# Mutational analysis of a minibinder against a probable Fe(2+)-trafficking protein

The starting design is a 94-residue helical minibinder that rests its first two helices against the target, a probable Fe(2+)-trafficking protein. All structures and outcomes described here are computational predictions, not laboratory results.

Target sequence: MARMVYCIKLNQELEGLDKAPIPGEIGKRVYEQVSKQAWKMFEEHFKMVMNEYRLNLMDPRTDEIFKQQVQQFLFSGTAARPEGFVEPTS

Starting design: SPDYAAIFMREIFKVSRTFNKLVREYGDLFDEKSRELSRRILEYGLRFQNALLEFIEAESKGEEEKKEKARREGEEYLRRAREFLEELERRFER

Here is the predicted structure of the unmutated complex.
Amino acid sequence: MARMVYCIKLNQELEGLDKAPIPGEIGKRVYEQVSKQAWKMFEEHFKMVMNEYRLNLMDPRTDEIFKQQVQQFLFSGTAARPEGFVEPTS
Amino acid sequence: SPDYAAIFMREIFKVSRTFNKLVREYGDLFDEKSRELSRRILEYGLRFQNALLEFIEAESKGEEEKKEKARREGEEYLRRAREFLEELERRFER
């Protein structure tokens, strides 16, 4: 039997994730308030961000960028760009 | 069925935070063995990252054989990174 959540991103009751997808308070929020469908959308979004900005998951700056992207994409849409992110100059 | 991409993200961020904490706290004390372990952790972390990205793409495209291959590789790379991380941790915890 699928666990149902009221998905704050899609504004309807949808199947939730089996487990929190990341540790800490933001992962708990996602587990409680974000559907599996919306999380899949975020995964594709973050894949694009990682590729475009050549992020490395082992870099401590990436953890903060990831959290900011989760907040912006799933919870507010008005969150500022990740702190420390600078577009490349050419 | 498990949400493998979510599981993978959870686990690699745990590895990253633990690794970077060790580097921050003990990096000036690393001997050659500790530096080699660090290189292995970073190598397998990058391999894992590539497997994770392949998994997400294959899942979105419905490419089941590619998805399963990426899952198996991701699991193996994550396991190796964790093993090296645990060995590095032991050198500083007694």

The interface centers on the target's loop residues Leu57 and Met58. Binder residues Ile12, Phe13, Val15, Phe19 and Leu42 gather around them, while Ser16, Asn20 and Gln49 hydrogen-bond to the loop's backbone. Salt bridges join binder Arg17 to target Asp63 and binder Glu59 to target Lys40. All mutations are in the binder.

## 1. Isoleucine 12 to tryptophan and phenylalanine 13 to arginine

In helix 1, Ile12 contacts target Leu57 and Met58, and Phe13 contacts target Leu57, Asp63 and Phe66. The predicted outcome is a large loss of affinity against the starting design, which remains the running best. No reliable binding pose emerges. Added bulk and charge probably disrupt this largely nonpolar patch, though their effects cannot be separated.

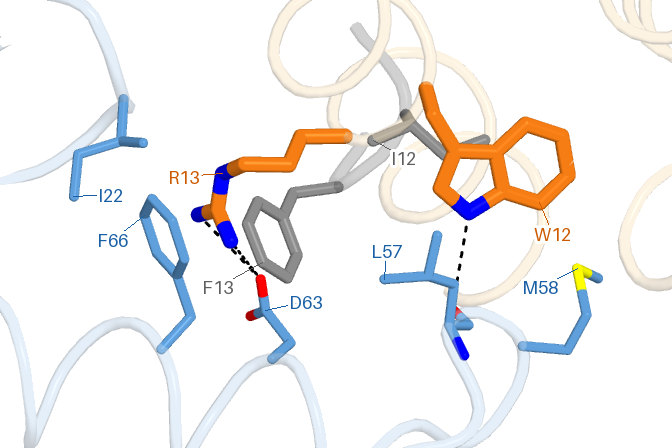
Tryptophan 12 and arginine 13 near target Leu57, Met58, Asp63 and Phe66, with old side chains gray, new ones orange and target residues blue. Dashes in these pictures mark polar contacts in a single prediction; the description keeps to bonds found in a majority of the models.

## 2. Serine 16 to alanine

Ser16, in helix 1, lies against target Met58 and hydrogen-bonds to the backbone of target Leu57. Relative to the running best, predicted binding improves, and the mutation is carried forward. Ala16 gives up the hydrogen bond but keeps the methionine contact, and binder Met9 now reaches target Phe46. Alanine's nonpolar character and preference for helices may outweigh the lost bond.

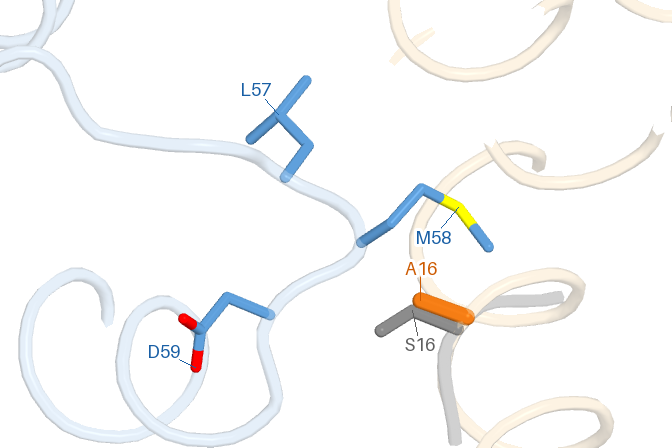
Serine 16 to alanine, beside target Leu57, Met58 and Asp59.

## 3. Phenylalanine 19 to isoleucine and leucine 42 to glutamine

Phe19 in helix 1 and Leu42 in helix 2 both contact target Met58. This variant is predicted to perform worse than the running best and is dropped. Gln42 maintains the contact, but Ile19 only grazes the methionine and binder Val15 loses it. Together, the mutations seem to erode its hydrophobic enclosure.

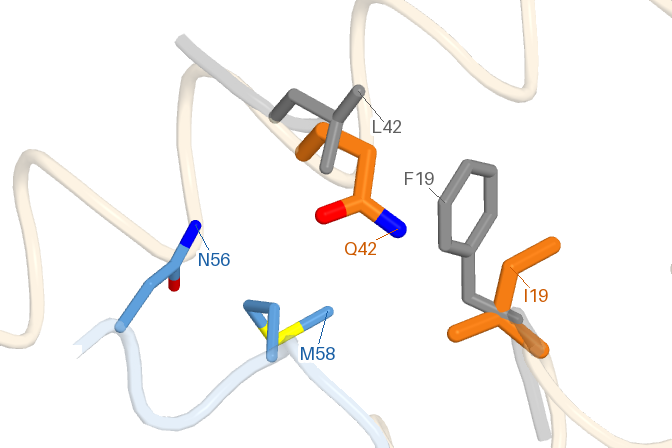
Phenylalanine 19 to isoleucine and leucine 42 to glutamine, with target Asn56 and Met58.

## 4. Arginine 10 to glutamine

Arg10, in helix 1, rests on target Pro21, shares a backbone hydrogen bond with it, and sits near the like charge of target Lys19. The mutation is a predicted improvement and joins the running best. Gln10 contacts target Ile22 and Pro23 instead. Binder Asp3 gains a hydrogen bond to target Trp39, and binder Met9 meets target Leu57. Relief of charge repulsion and the new packing may both contribute.

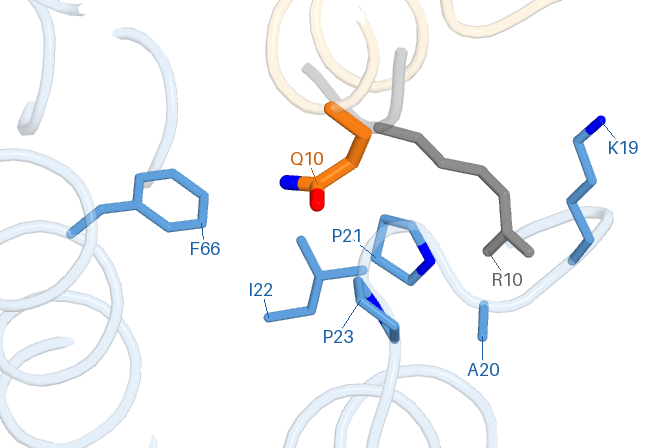
Arginine 10 to glutamine, alongside target Lys19 through Pro23 and Phe66.

## 5. Isoleucine 12 to valine and glutamate 57 to tyrosine

Ile12 touches target Leu57 and Met58, while binder Glu57, in helix 2, forms a salt bridge with target Lys47. The computed consequence is much weaker binding, so neither mutation is kept. The binder can no longer be placed with confidence. Reduced nonpolar bulk, the missing charge or both could be responsible.

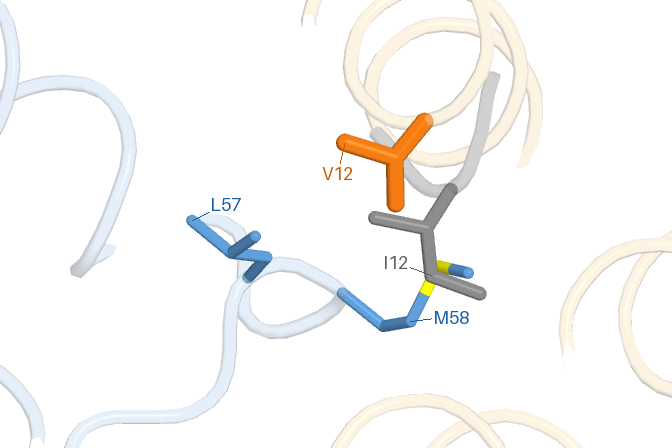
Isoleucine 12 to valine, with target Leu57 and Met58.

## 6. Methionine 9 to arginine and phenylalanine 48 to tyrosine

Met9, in helix 1, sits against target Phe46, Leu57 and Phe66, whereas Phe48, in helix 2, just brushes target Leu57. The prediction is a large loss of affinity, and the running best stands. Arg9 finds no stable partner, and binder Asp3 loses its bonds to target Trp39 and Lys40. Tyr48 contacts target Leu57, and binder Phe8 reaches target Glu43 and Phe66. A charge facing a hydrophobic patch is a plausible cause, although it is not tested alone.

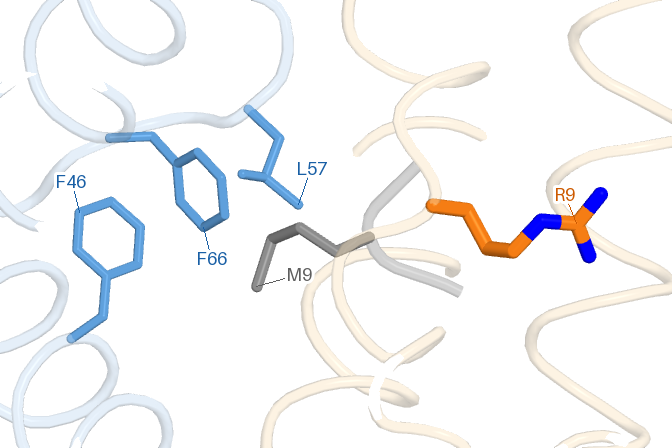
Methionine 9 to arginine, with target Phe46, Leu57 and Phe66.

## 7. Serine 60 to alanine

Ser60, in helix 2, makes marginal contact with target Glu44. Relative to the running best, modelled binding is essentially unchanged, and serine stays. Ala60 contacts the glutamate more fully, but such a small peripheral contact apparently adds little.

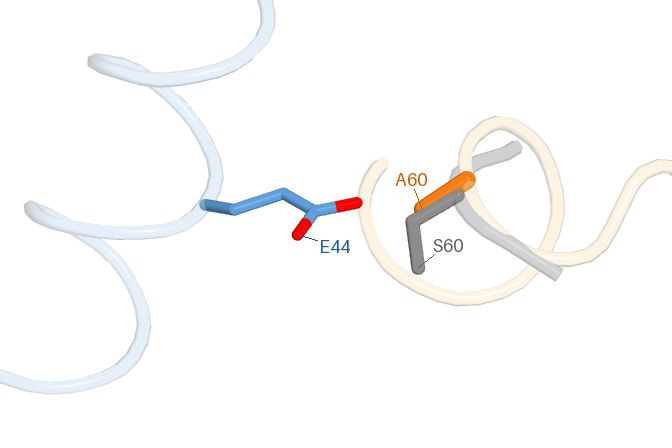
Serine 60 to alanine, next to target Glu44.

## 8. Phenylalanine 13 to tyrosine

Phe13 lies among target Leu57, Thr62, Asp63 and Phe66. This variant is predicted to perform far worse than the running best and is discarded. Tyr13 hydrogen-bonds to target Asp63 and touches target Pro23, but leaves the other three residues. Binder Gln10 trades its contact with target Ile22 for hydrogen bonds to target Lys19 and Ala20, and binder Met9 loses target Phe46. Accommodating the hydroxyl seems to cost more in packing than the new bonds repay.

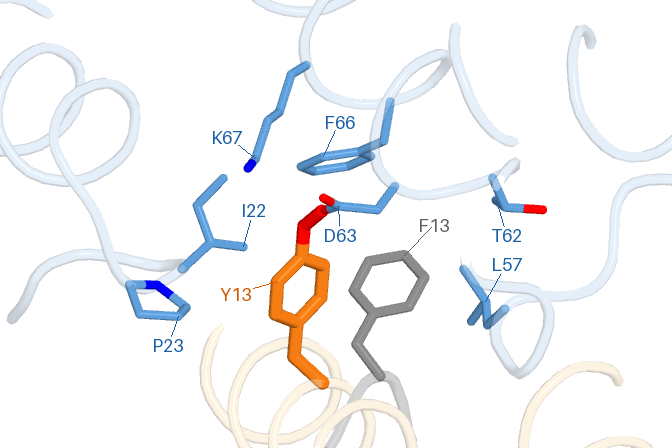
Phenylalanine 13 to tyrosine, among target Pro23, Leu57, Thr62, Asp63 and Phe66.

## 9. Leucine 52 to phenylalanine

Leu52, in helix 2, only skims target Leu57. The mutation is likely a major setback and is not retained. Phe52 lightly touches target Met50, while binder Asp3 shifts from target Trp39 and Lys40 toward target Asp18. The sparse local contacts do not explain so large an effect.

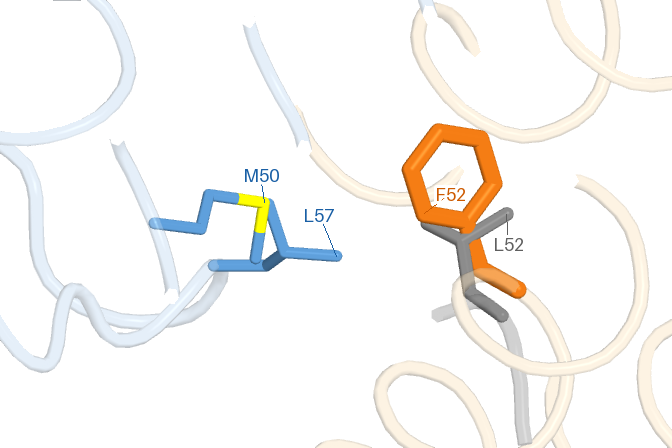
Leucine 52 to phenylalanine, near target Met50 and Leu57.

## 10. Isoleucine 12 to valine

Ile12, which spans target Leu57 and Met58, is now mutated alone. The computed consequence is much weaker binding, and isoleucine stays. Val12 reaches only the leucine, binder Met9 loses target Leu57, and binder Gln10 loses target Pro23. One carbon appears to matter for seating helix 1, and this mutation could suffice to explain variant 5.

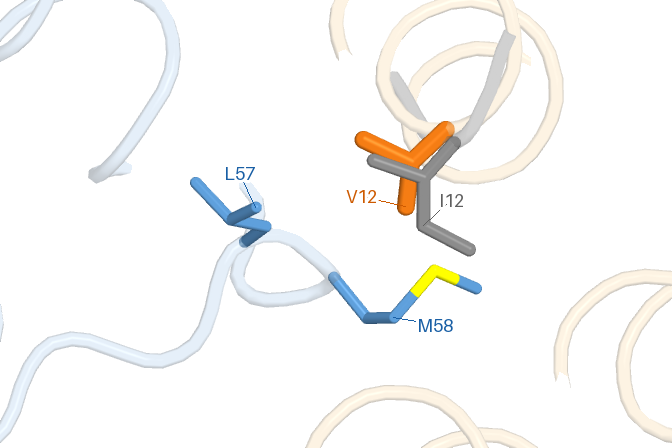
Valine in place of isoleucine 12, beside target Leu57 and Met58.

## 11. Methionine 9 to leucine and glutamate 57 to alanine

Met9 contacts target Phe46, Leu57 and Phe66, and binder Glu57 pairs with target Lys47. The predicted outcome is a large loss of affinity, leaving the running best in place. Leu9 retains only target Phe66. Ala57 touches the lysine without a salt bridge, and binder Asp3 loses its bond to target Trp39. Either mutation could account for the decline.

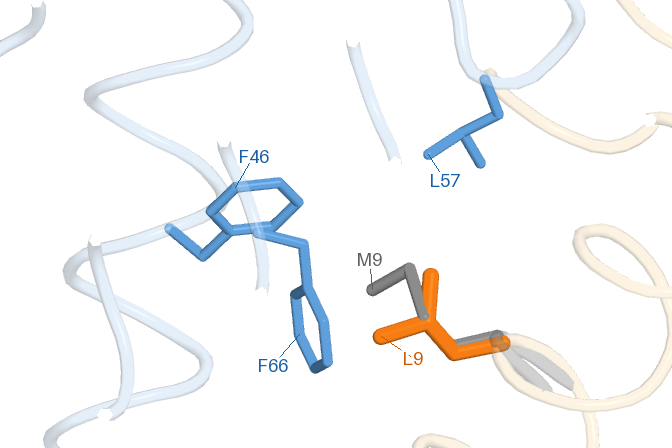
Methionine 9 to leucine, with target Phe46, Leu57 and Phe66.

## 12. Methionine 9 to leucine and glycine 74 to alanine

Met9 faces the same three hydrophobic residues, while Gly74, in helix 3, has no persistent target contact. Relative to the running best, predicted binding improves, and both mutations are carried forward. Leu9 contacts target Leu57 and Phe66, Ala74 stays off the interface, and binder Glu59 loses its packing against target Lys40. Alanine may stabilize helix 3, but neither mutation can be credited alone. Since leucine is tolerated here, removing binder Glu57 becomes the likelier problem in variant 11.

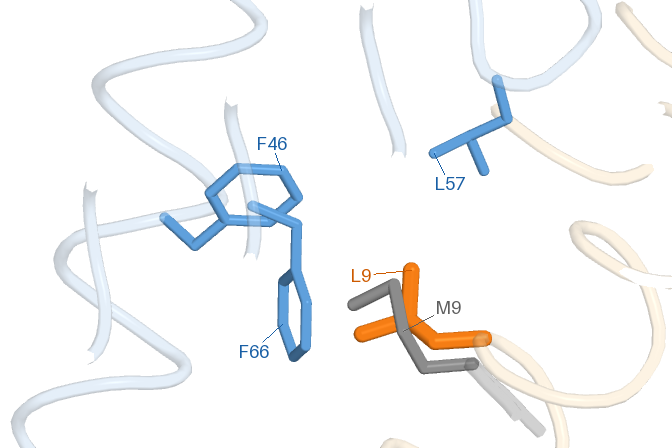
Leucine in place of methionine 9, near target Phe46, Leu57 and Phe66.

## 13. Glutamate 32 to glycine

Glu32, in helix 2, makes no lasting contact with the target. The variant is predicted to perform on par with the running best and is not adopted. Gly32 makes none either, which probably explains the neutral result.

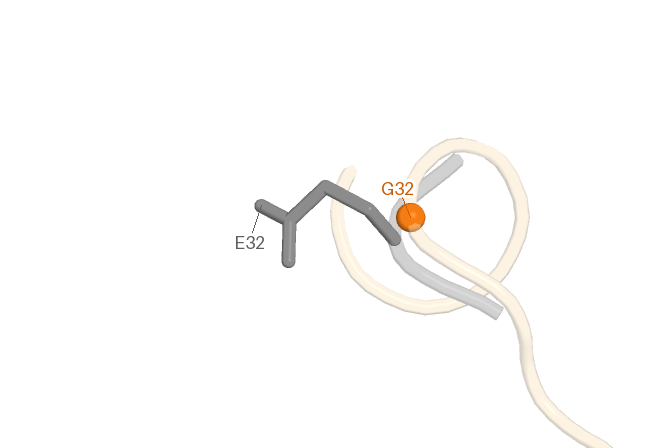
Glutamate 32 to glycine, with no target residue near enough to show.

## 14. Glutamine 49 to valine

Gln49, in helix 2, contacts target Met50, Asn56 and Leu57 and hydrogen-bonds to the backbone of target Leu55 and Leu57. The mutation is likely a severe setback, and glutamine stays. The modelled complex has no dependable arrangement. Valine's short side chain cannot form hydrogen bonds, so an anchor on the loop is presumably lost.

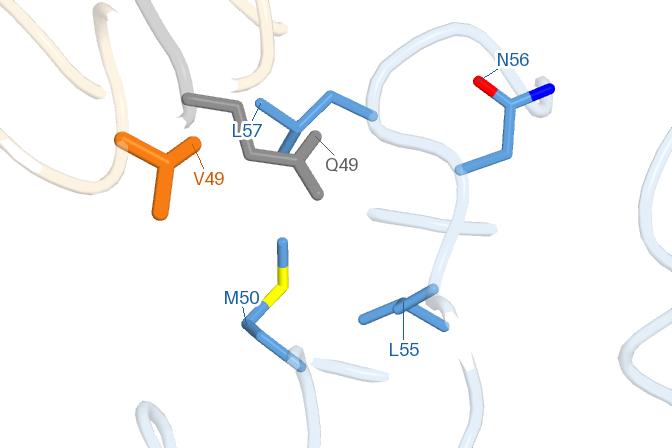
Glutamine 49 to valine, with target Met50, Leu55, Asn56 and Leu57.

## 15. Valine 15 to arginine

Val15, in helix 1, borders target Met58. The computed consequence is far weaker binding, and the mutation is dropped. The binder adopts a different pose, in which Arg15 has no consistent target contact. A long, charged side chain probably cannot fit the nonpolar cluster around the methionine.

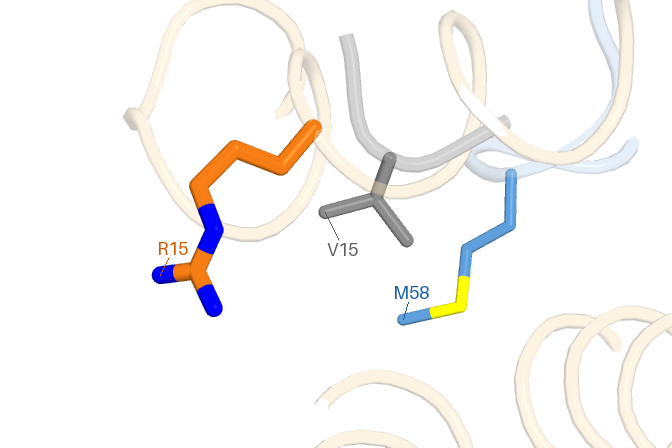
Valine 15 to arginine, beside target Met58.

## 16. Aspartate 3 to proline and alanine 6 to tyrosine

Asp3, in the N-terminal loop, hydrogen-bonds to target Trp39 and forms a salt bridge with target Lys40, near the like charge of target Glu43. Ala6, in helix 1, touches target Pro21. The prediction is a large loss of affinity, and neither mutation is kept. Pro3 disengages, while Tyr6 contacts target Leu17, Pro21 and Trp39. Some packing is gained elsewhere, but binder Glu57 no longer lies against target Lys47. Lost polar bonds or added bulk may outweigh the new contacts.

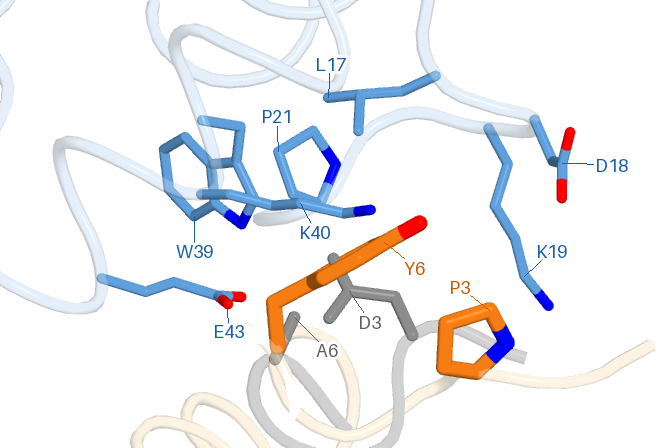
Aspartate 3 to proline and alanine 6 to tyrosine, with target Leu17, Pro21, Trp39, Lys40 and Glu43.

## The final design and what the target favors

Variant 12 is the overall best, with a confidently modelled interface and far better predicted binding than the start. It carries serine 16 to alanine, arginine 10 to glutamine, methionine 9 to leucine and glycine 74 to alanine.

Final design: SPDYAAIFLQEIFKVARTFNKLVREYGDLFDEKSRELSRRILEYGLRFQNALLEFIEAESKGEEEKKEKARREAEEYLRRAREFLEELERRFER

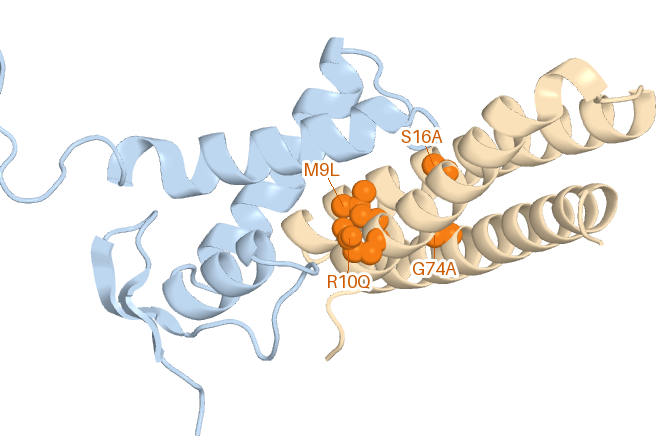
The final complex, with the target pale blue, the binder pale orange and side chains that differ from the start as orange spheres.

The predictions favor a closely fitted nonpolar surface around target Leu57, Met58 and Phe66, supplied by binder Leu9, Ile12, Phe13, Val15, Ala16, Phe19 and Leu42. They also favor binder Gln49 for bonding to the target loop's backbone, and neutral glutamine over arginine at binder position 10, near target Lys19. Acidic side chains at binder positions 3 and 57, facing target Lys40 and Lys47, appear worth keeping, although that evidence comes from paired mutations.

The predictions disfavor variants that put arginine into the hydrophobic face, shorten binder Ile12, add a hydroxyl to Phe13 or enlarge Leu52. At the center of this interface, they reward preserving nonpolar fit over adding hydrogen bonds.